The target was a PsbP C-terminal domain-containing protein from unclassified Bacteroidota, or possibly one domain of it: MKIIFFTLLFSSIIISCSNNKNKFFKTGNNNFTIDVPSNLVQPQEIQDGSLLNLVEDTADILNGLSIVIYNDSIIEEGDSTSISDYSNYIAENILDETLNSNFIFEPKDTIINNYNCKVFKINGSYNNDFSNKTVCYYCCIYRGKFNYYNVTIMCSEDKVNNYLPLIEKIYNSFREK

The starting binder was an antibody Fv, with heavy and light variable domains: VH: QVQLVQSGAEVKKPGSSVKVSCKASGGNSKYFTLSWVRQAPGQGLEWMGWILPFFDETNYAQKFQGRVIITADESSNTAYMELNSLKSEDTAVYYCAKNRGYYYSLNNGGLFSIIAIWGQGTMVTVSS VL: DIVLTQTPLSLPVSLGDQASISCRSSQSLVFSGGETYLHWYLQKPGQSPKLLIYKVSNRASGVPDRFSGSGSGTDFTLKISRVEAEDLGVYFCSQSNYGGITTFGAGTKLELK

Folding the sequences together gives this model.
Amino acid sequence: MKIIFFTLLFSSIIISCSNNKNKFFKTGNNNFTIDVPSNLVQPQEIQDGSLLNLVEDTADILNGLSIVIYNDSIIEEGDSTSISDYSNYIAENILDETLNSNFIFEPKDTIINNYNCKVFKINGSYNNDFSNKTVCYYCCIYRGKFNYYNVTIMCSEDKVNNYLPLIEKIYNSFREK
Amino acid sequence: QVQLVQSGAEVKKPGSSVKVSCKASGGNSKYFTLSWVRQAPGQGLEWMGWILPFFDETNYAQKFQGRVIITADESSNTAYMELNSLKSEDTAVYYCAKNRGYYYSLNNGGLFSIIAIWGQGTMVTVSS
Amino acid sequence: DIVLTQTPLSLPVSLGDQASISCRSSQSLVFSGGETYLHWYLQKPGQSPKLLIYKVSNRASGVPDRFSGSGSGTDFTLKISRVEAEDLGVYFCSQSNYGGITTFGAGTKLELK
Repeated sequence: MKIIFFTLLFSSIIISCSNNKNKFFKTGNNNFTIDVPSNLVQPQEIQDGSLLNLVEDTADILNGLSIVIYNDSIIEEGDSTSISDYSNYIAENILDETLNSNFIFEPKDTIINNYNCKVFKINGSYNNDFSNKTVCYYCCIYRGKFNYYNVTIMCSEDKVNNYLPLIEKIYNSFREK
Repeated sequence: QVQLVQSGAEVKKPGSSVKVSCKASGGNSKYFTLSWVRQAPGQGLEWMGWILPFFDETNYAQKFQGRVIITADESSNTAYMELNSLKSEDTAVYYCAKNRGYYYSLNNGGLFSIIAIWGQGTMVTVSS
Repeated sequence: DIVLTQTPLSLPVSLGDQASISCRSSQSLVFSGGETYLHWYLQKPGQSPKLLIYKVSNRASGVPDRFSGSGSGTDFTLKISRVEAEDLGVYFCSQSNYGGITTFGAGTKLELK
């Protein structure tokens, strides 16, 4: 009697609570939490330096909603960066990475759950030959206690109205720990 | 569209210093990373360092650490590269170059960069 | 430091030829996010370098589709499907790592036979 031993590679299984994109799950890190639609997943190639990178369609990031989150320390001594300067820095980098890009609206002040925020929206396209779609970049900069948080939500411009309720729920869910 | 215009050619003696300027137009240099790269006659490209004025951050190649100083003046939209203790092997064309937009994060200590837009170059000749 | 080795150093061609230039890295250029920061530049005689390809395979704005980049890990290739006179010059591969520390290959001179 031959006994064959198979070594099972145990892989981490991420259990989603729901496949319904109106269902949300809480995610984040040691510094923040945010609620995101349950159908978003991490792509194979994430944006380097990001705290969170989630997409709806891993094969075509323009076919759905995508989220990228960064943060930076607020330096309290000497060279303190204002939320206005920080939002301009982020916006200029988006404009520089895109073609035929323009503000839909420039950074403006808002308050979300008692956080001082800057919000702006840019339309632009990727520098490649296989997409004619305009990408909408929805950006919210939150002033936390010791950090600015940049929450950027992307989708194709022709679908942005369908995503507005989801985008608003995502932004309203942000909490610094 | 950003453009970079550098100062004119210089002839220097060994042991002296040179300071090359790089004026930006069509963009605010406070918000982008600006690299310095040199090319000796008939040789390849050699990265010297970069500055990102927004975070008051610089990074120098190990070979030039202690001899190179990269600075920026926000009011004139101009960056500078100073190379001290010049030797004959420092004879080169010196380029300033703008990196493609990328996020530098203080929390992550740096970002990957792509040098995209180059100035016209400044010839520096070191001879006795 | 990361060393980039280009081959060949000189590539004589006739116009209309296909050209292929290799760049080998002393260590993997794949970072934790899965992105690879390997770029290609063309320097024409008497001119500043110009970006052709960034992150292995992405053409910079205005670069013709006869240029393509490929590769992974340590081995990368730039191809020109049909060489034109305006393509002559020196090609450099370049890498940038964490902190924006940049190195260049020695260059490949694309020249007429």

The site was rich in acidic residues. On a helical stretch of the target, Tyr86 and Tyr89 lay among Asp85, Glu92, Asp96 and Glu97. Nearby were a strand from Tyr70 to Ser73, a loop carrying Glu45, Ile46 and Asp48, and another carrying Glu77 and Asp79. Heavy CDR-H1 and CDR-H2 met the helical stretch, CDR-H3 reached from there across the strand, and light CDR-L1 faced the Asp48 loop.

Residues are numbered sequentially along each chain, without an antibody numbering scheme. However believable they look, all structures and binding effects here were computed, and none was measured. Each variant was built on the best design so far, the current lead, and compared with it.

The first variant carried heavy N107I in CDR-H3, and predicted binding was reduced. Asn107 had hydrogen-bonded to target Asn71, Ser73 and Asn147 and rested against Asp72. Isoleucine, similar in size but with no polar side-chain atoms, only grazed Asp72. Heavy Phe55 gained a contact with target Glu76, which apparently could not make up for the lost hydrogen bonds. The starting design remained the current lead.

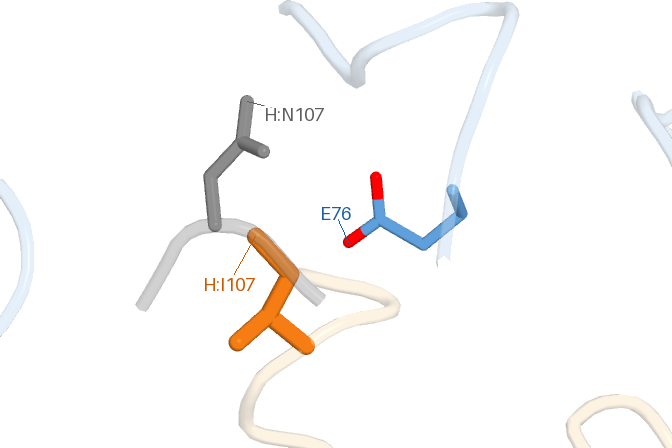
Heavy N107I with target Glu76, the old binder overlaid on the new pose; in the close-ups the old side chain is gray, the new one orange and target residues blue. Throughout, dashed lines are the polar contacts of just the one model drawn; the text goes by what most predictions agree on, which may be fewer bonds.

Light E35S, in CDR-L1, improved predicted binding. Glu35 had held its negative charge close to that of target Asp48. The small, neutral serine hydrogen-bonded to both Asp48 and Glu45, and light Tyr37 settled against Asp48. Trading repulsion for hydrogen bonds probably outweighed the losses elsewhere, namely heavy Arg100's contact with target Glu97 and light Gly33's backbone bond to Asp48. This variant became the current lead.

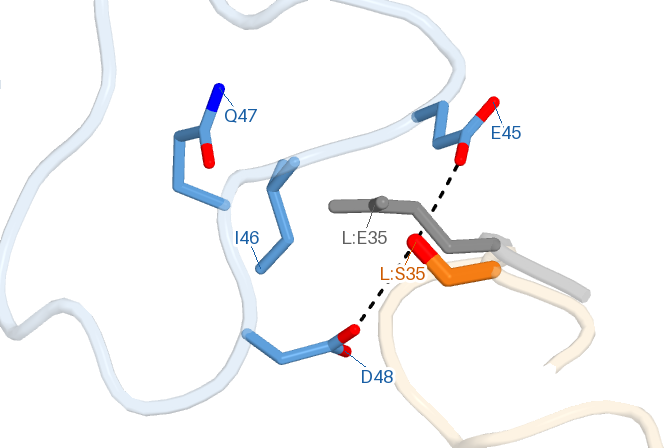
Light E35S beside target Glu45, Ile46, Gln47 and Asp48.

With heavy L52M in CDR-H2, predicted binding was essentially unchanged. Leucine had only brushed target Tyr89, and methionine did the same. A few hydrogen bonds came and went elsewhere, but swapping one hydrophobic side chain for another at so light a contact seemed to matter little. The edit was not kept.

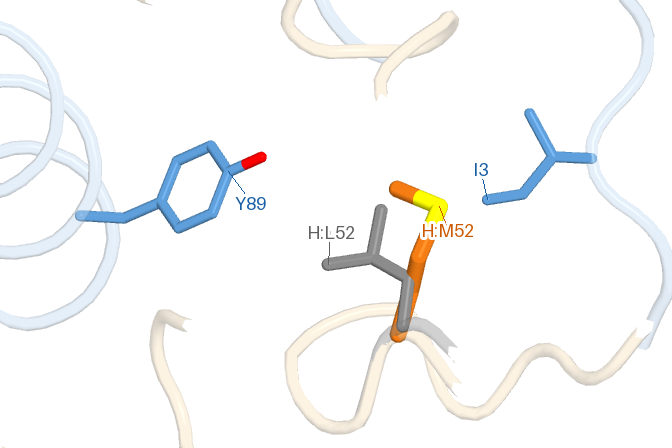
Heavy L52M with target Tyr89 and Ile3.

Heavy Y103E and Y104I, together in CDR-H3, reduced predicted binding. Tyr103 had lightly touched target Tyr89 and Asn93, while Tyr104 had rested on Tyr70. The pose shifted, leaving Glu103 in faint contact with target Gln47 and Glu97. Ile104 packed against Gln47, Val68, Tyr70 and Met154, but heavy Ser105 lost its hydrogen bonds to target Asn71 and Asp72. That loss, or the extra negative charge on an acidic surface, may have cost more than the packing returned. The current lead stood.

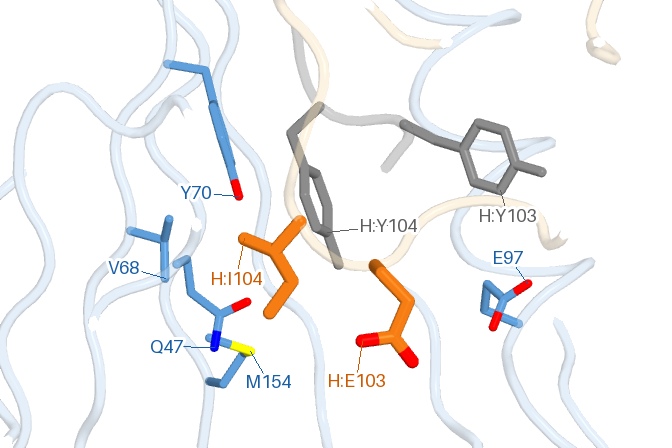
Heavy Y103E and Y104I with target Gln47, Val68, Tyr70, Glu97 and Met154, the old binder overlaid on the new pose.

The next variant combined heavy F54Y and Y104T with light Y37Q, and predicted binding was greatly reduced. In the current lead, Phe54 had lain against target Asp85, Tyr86 and Tyr89, Tyr104 against Tyr70, and light Tyr37 had both packed against and hydrogen-bonded to Asp48. The variant could not be placed reliably on the target, so there were no new contacts to read. Disturbing aromatic residues in separate parts of the interface was a plausible cause, though no single edit could be blamed. All three were dropped.

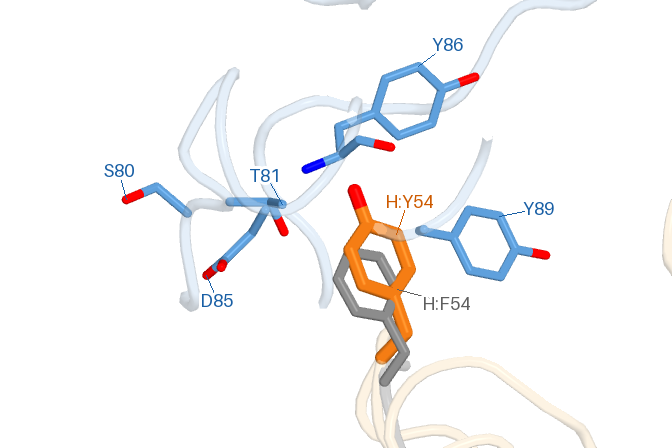
Heavy F54Y with target Ser80, Thr81, Asp85, Tyr86 and Tyr89.

Pairing heavy F54W with light S61T reduced predicted binding. Tryptophan kept the phenylalanine's contacts and added packing and a hydrogen bond with target Thr81. In CDR-L2, Ser61 had skimmed target Asn127, whereas threonine leaned on Leu99. Heavy Tyr31 also gained a hydrogen bond to target Asp85. These gains did not explain the result, although neighbouring heavy Phe55 lost its contact with target Tyr89, perhaps crowded by the larger ring. Neither edit was carried forward.

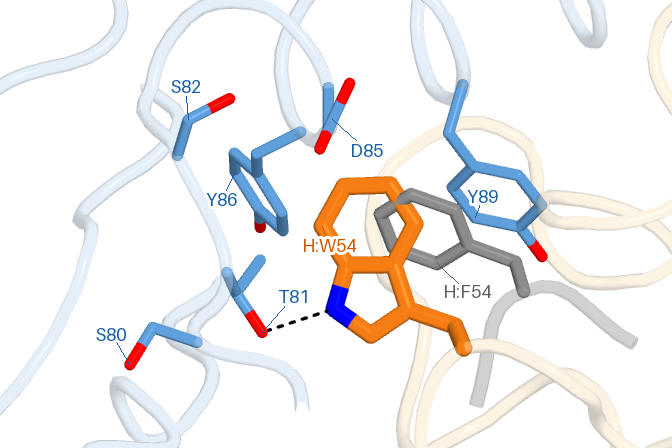
Heavy F54W among target Thr81, Asp85, Tyr86 and Tyr89.

Heavy L52Y, Y103A and S105Y brought a large reduction in predicted binding. Tyr52 packed against and hydrogen-bonded to target Tyr89, which leucine had hardly reached, and Ala103 met Glu97 in place of Tyr89 and Asn93. Ser105 had touched target Tyr70 and hydrogen-bonded to Asp72 and the backbone of Asn71. In the shifted pose, Tyr105 engaged Gln47 instead. A bulky ring may not have fitted where serine met the strand, but the other edits could have contributed. The current lead was retained.

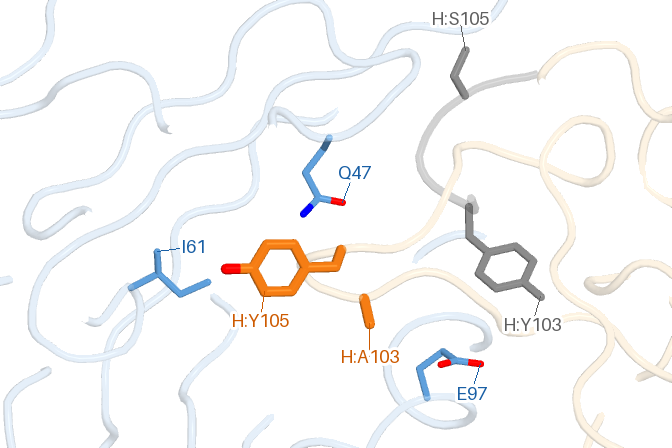
Heavy S105Y and Y103A with target Gln47, Ile61 and Glu97, the old binder overlaid on the new pose.

On its own, heavy Y31K in CDR-H1 reduced predicted binding sharply. Tyr31 had spread across target Asn88, Tyr89 and Glu92, with a backbone hydrogen bond to Asn93. With lysine, no dependable pose emerged. A positive charge might seem suited to the neighbourhood of Glu92, but a thin, flexible chain probably could not replace the broad face of the ring. Tyrosine stayed.

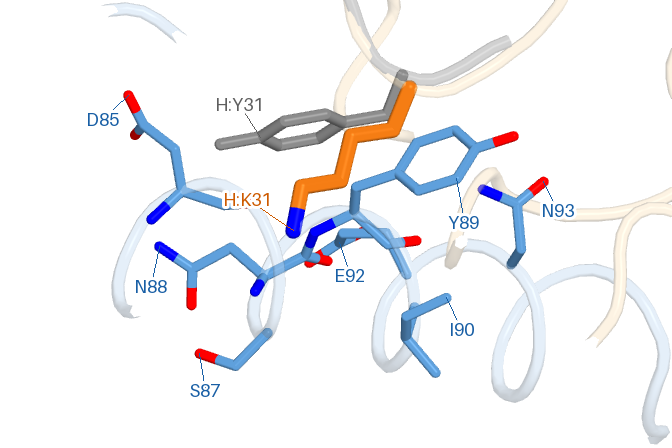
Heavy Y31K with target Asp85, Asn88, Tyr89, Glu92 and Asn93, the variant overlaid on the earlier design's pose.

When heavy Y103A and L106T were combined with light G33N, predicted binding was reduced. Ala103 touched target Tyr89 and Asn93 as lightly as tyrosine had. Thr106 kept leucine's backbone bond to target Asp72 and added a side-chain hydrogen bond, and light Lys55 gained a salt bridge to Asp48. However, light Gly33 had formed a backbone-to-backbone hydrogen bond with target Ile46, and asparagine merely packed there. Glycine's flexibility may have allowed that bond, though this variant did not isolate its effect. The edits were set aside.

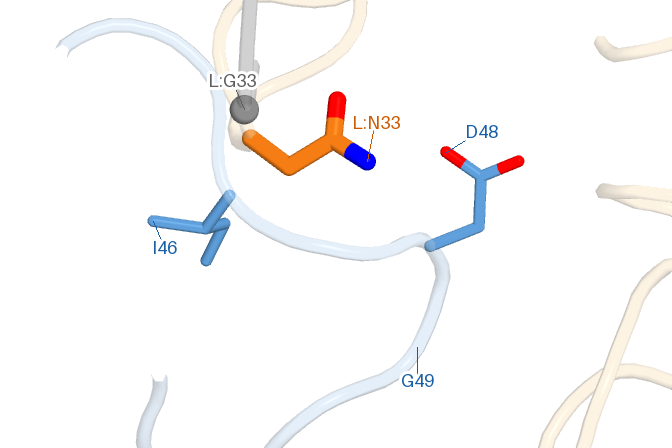
Light G33N beside target Ile46, Asp48 and Gly49.

Heavy Y31F reduced predicted binding. Phenylalanine still lay against target Tyr89 and Glu92, but the contact with Asn88 and the backbone bond to Asn93 were gone. The loss was milder than with lysine, suggesting that the ring did much of the work and that the hydroxyl helped seat it among polar neighbours. The current lead kept Tyr31.

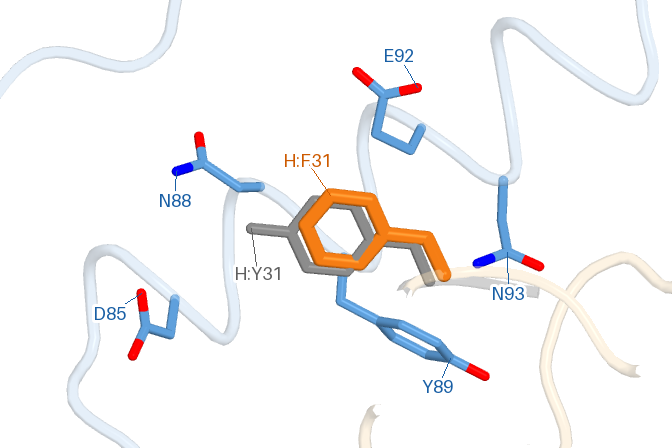
Heavy Y31F with target Asp85, Asn88, Tyr89, Glu92 and Asn93.

A variant with heavy Y31R, heavy K98R and light G33R showed greatly reduced predicted binding. The original residues had supplied, respectively, packing on the target's helical stretch, a salt bridge to Asp96 and the backbone bond to Ile46. No trustworthy pose was found with the arginines. Losing Tyr31 could have been enough, given the lysine result, so little could be concluded about the other edits. None was kept.

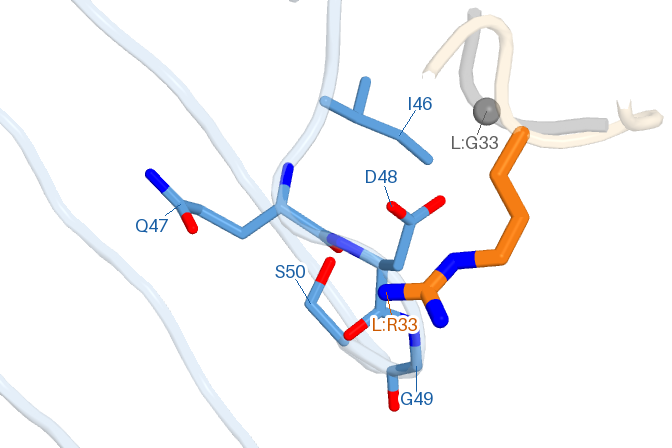
Light G33R beside target Ile46 to Ser50, the variant overlaid on the earlier design's pose.

Predicted binding was improved by heavy F54V, G101S and G110S together. Valine kept the contacts with target Asp85 and Tyr89 while giving up Tyr86. In CDR-H3, neither glycine had made a lasting contact; Ser101 now grazed target Tyr89 and Asn93, and Ser110 stayed clear. Heavy Tyr31 gained hydrogen bonds to target Asp85 and Asn88, while light Ser35 lost its bond to Asp48. The smaller valine may have let the loops settle, or the serines may have stiffened CDR-H3, but the credit could not be divided. All three edits entered the current lead.

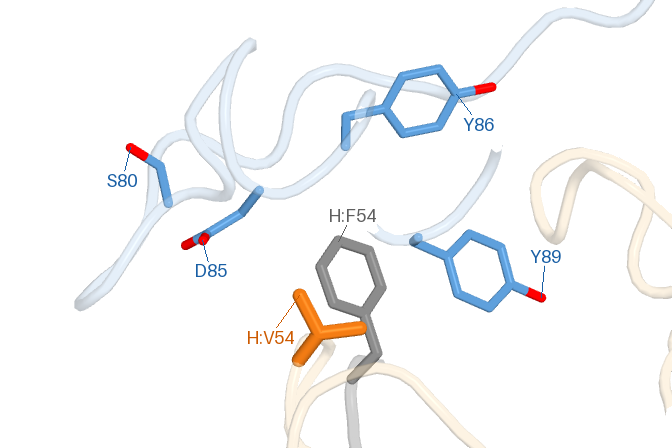
Heavy F54V with target Ser80, Asp85, Tyr86 and Tyr89.

Heavy D56R and E57K, both in CDR-H2, improved predicted binding. Neither acidic residue had held a steady contact with the target. Arg56 formed a salt bridge with target Asp79 and hydrogen-bonded to the backbone of Ser80, while Lys57 paired with Glu77. Reversing these charges apparently turned an unused edge into a complement for the acidic loop, even though heavy Arg100 lost its contact with target Asp96 and heavy Asn108 its bond to Gly49. The pair, tested only together, was carried forward.

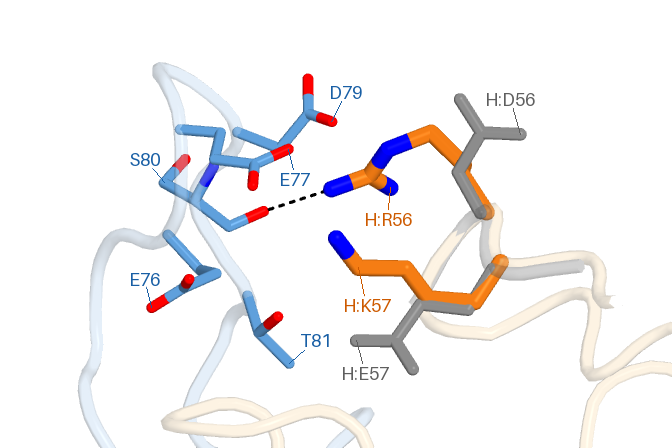
Heavy D56R and E57K with target Glu76, Glu77, Asp79, Ser80 and Thr81.

Heavy Y104F with L106T left predicted binding about the same. Tyr104 had made a backbone hydrogen bond to target Tyr89, whereas phenylalanine packed against Met154. Leu106 had rested on target Asp72 and bonded to it through the backbone, whereas threonine only skimmed Tyr70 and Ile90. The new packing may have offset the losses, but the contacts gave no clear explanation. The current lead was kept.

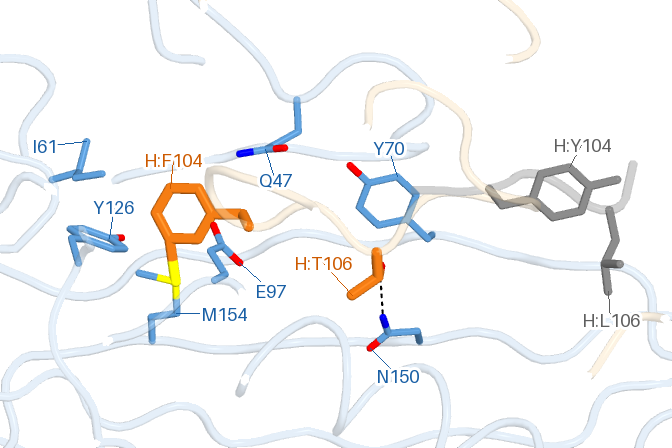
Heavy Y104F and L106T with target residues including Tyr70 and Met154, the old binder overlaid on the new pose.

The best design overall thus carried light E35S and heavy F54V, D56R, E57K, G101S and G110S. Its predicted binding was greatly improved over the start, and its interface was modelled with confidence: VH: QVQLVQSGAEVKKPGSSVKVSCKASGGNSKYFTLSWVRQAPGQGLEWMGWILPVFRKTNYAQKFQGRVIITADESSNTAYMELNSLKSEDTAVYYCAKNRSYYYSLNNGSLFSIIAIWGQGTMVTVSS VL: DIVLTQTPLSLPVSLGDQASISCRSSQSLVFSGGSTYLHWYLQKPGQSPKLLIYKVSNRASGVPDRFSGSGSGTDFTLKISRVEAEDLGVYFCSQSNYGGITTFGAGTKLELK

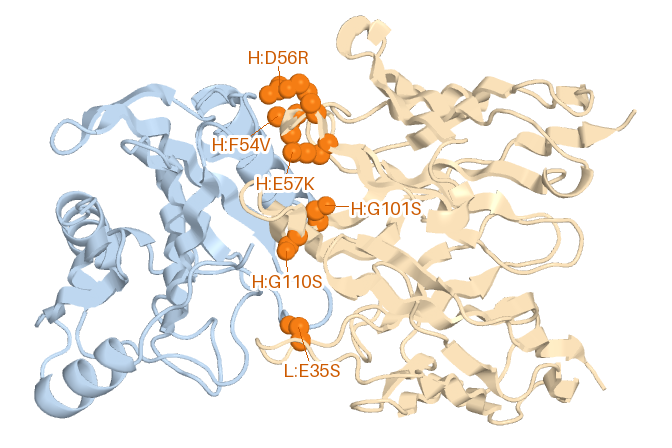
The final complex, with the target pale blue, the binder pale orange and the side chains that differ from the start as orange spheres.

Taken together, the predictions favored a binder that answered this acidic surface with well-placed positive charges and hydrogen-bond donors. Basic side chains at heavy 56 and 57 matched target Asp79 and Glu77, alongside heavy Lys30 and Lys98, which paired with Asp85 and Asp96. Near Glu45 and Asp48, a small neutral donor was preferred at light 35, supported by light Tyr37 and the backbone of light Gly33. Around target Tyr89, the predictions favored tyrosine at heavy 31, with hydrophobic residues at heavy 52, 54 and 55; valine sufficed at 54. The strand around Asp72 called for polar partners, notably heavy Asn107, and every variant that replaced heavy Tyr103 fared worse, though that position was never changed alone.

The predictions argued against an acid beside target Asp48, a hydrophobic replacement for heavy Asn107, and giving up heavy Tyr31, even for a positive charge. Less certainly, they disfavored larger side chains at heavy 54, heavy 105 and light 33.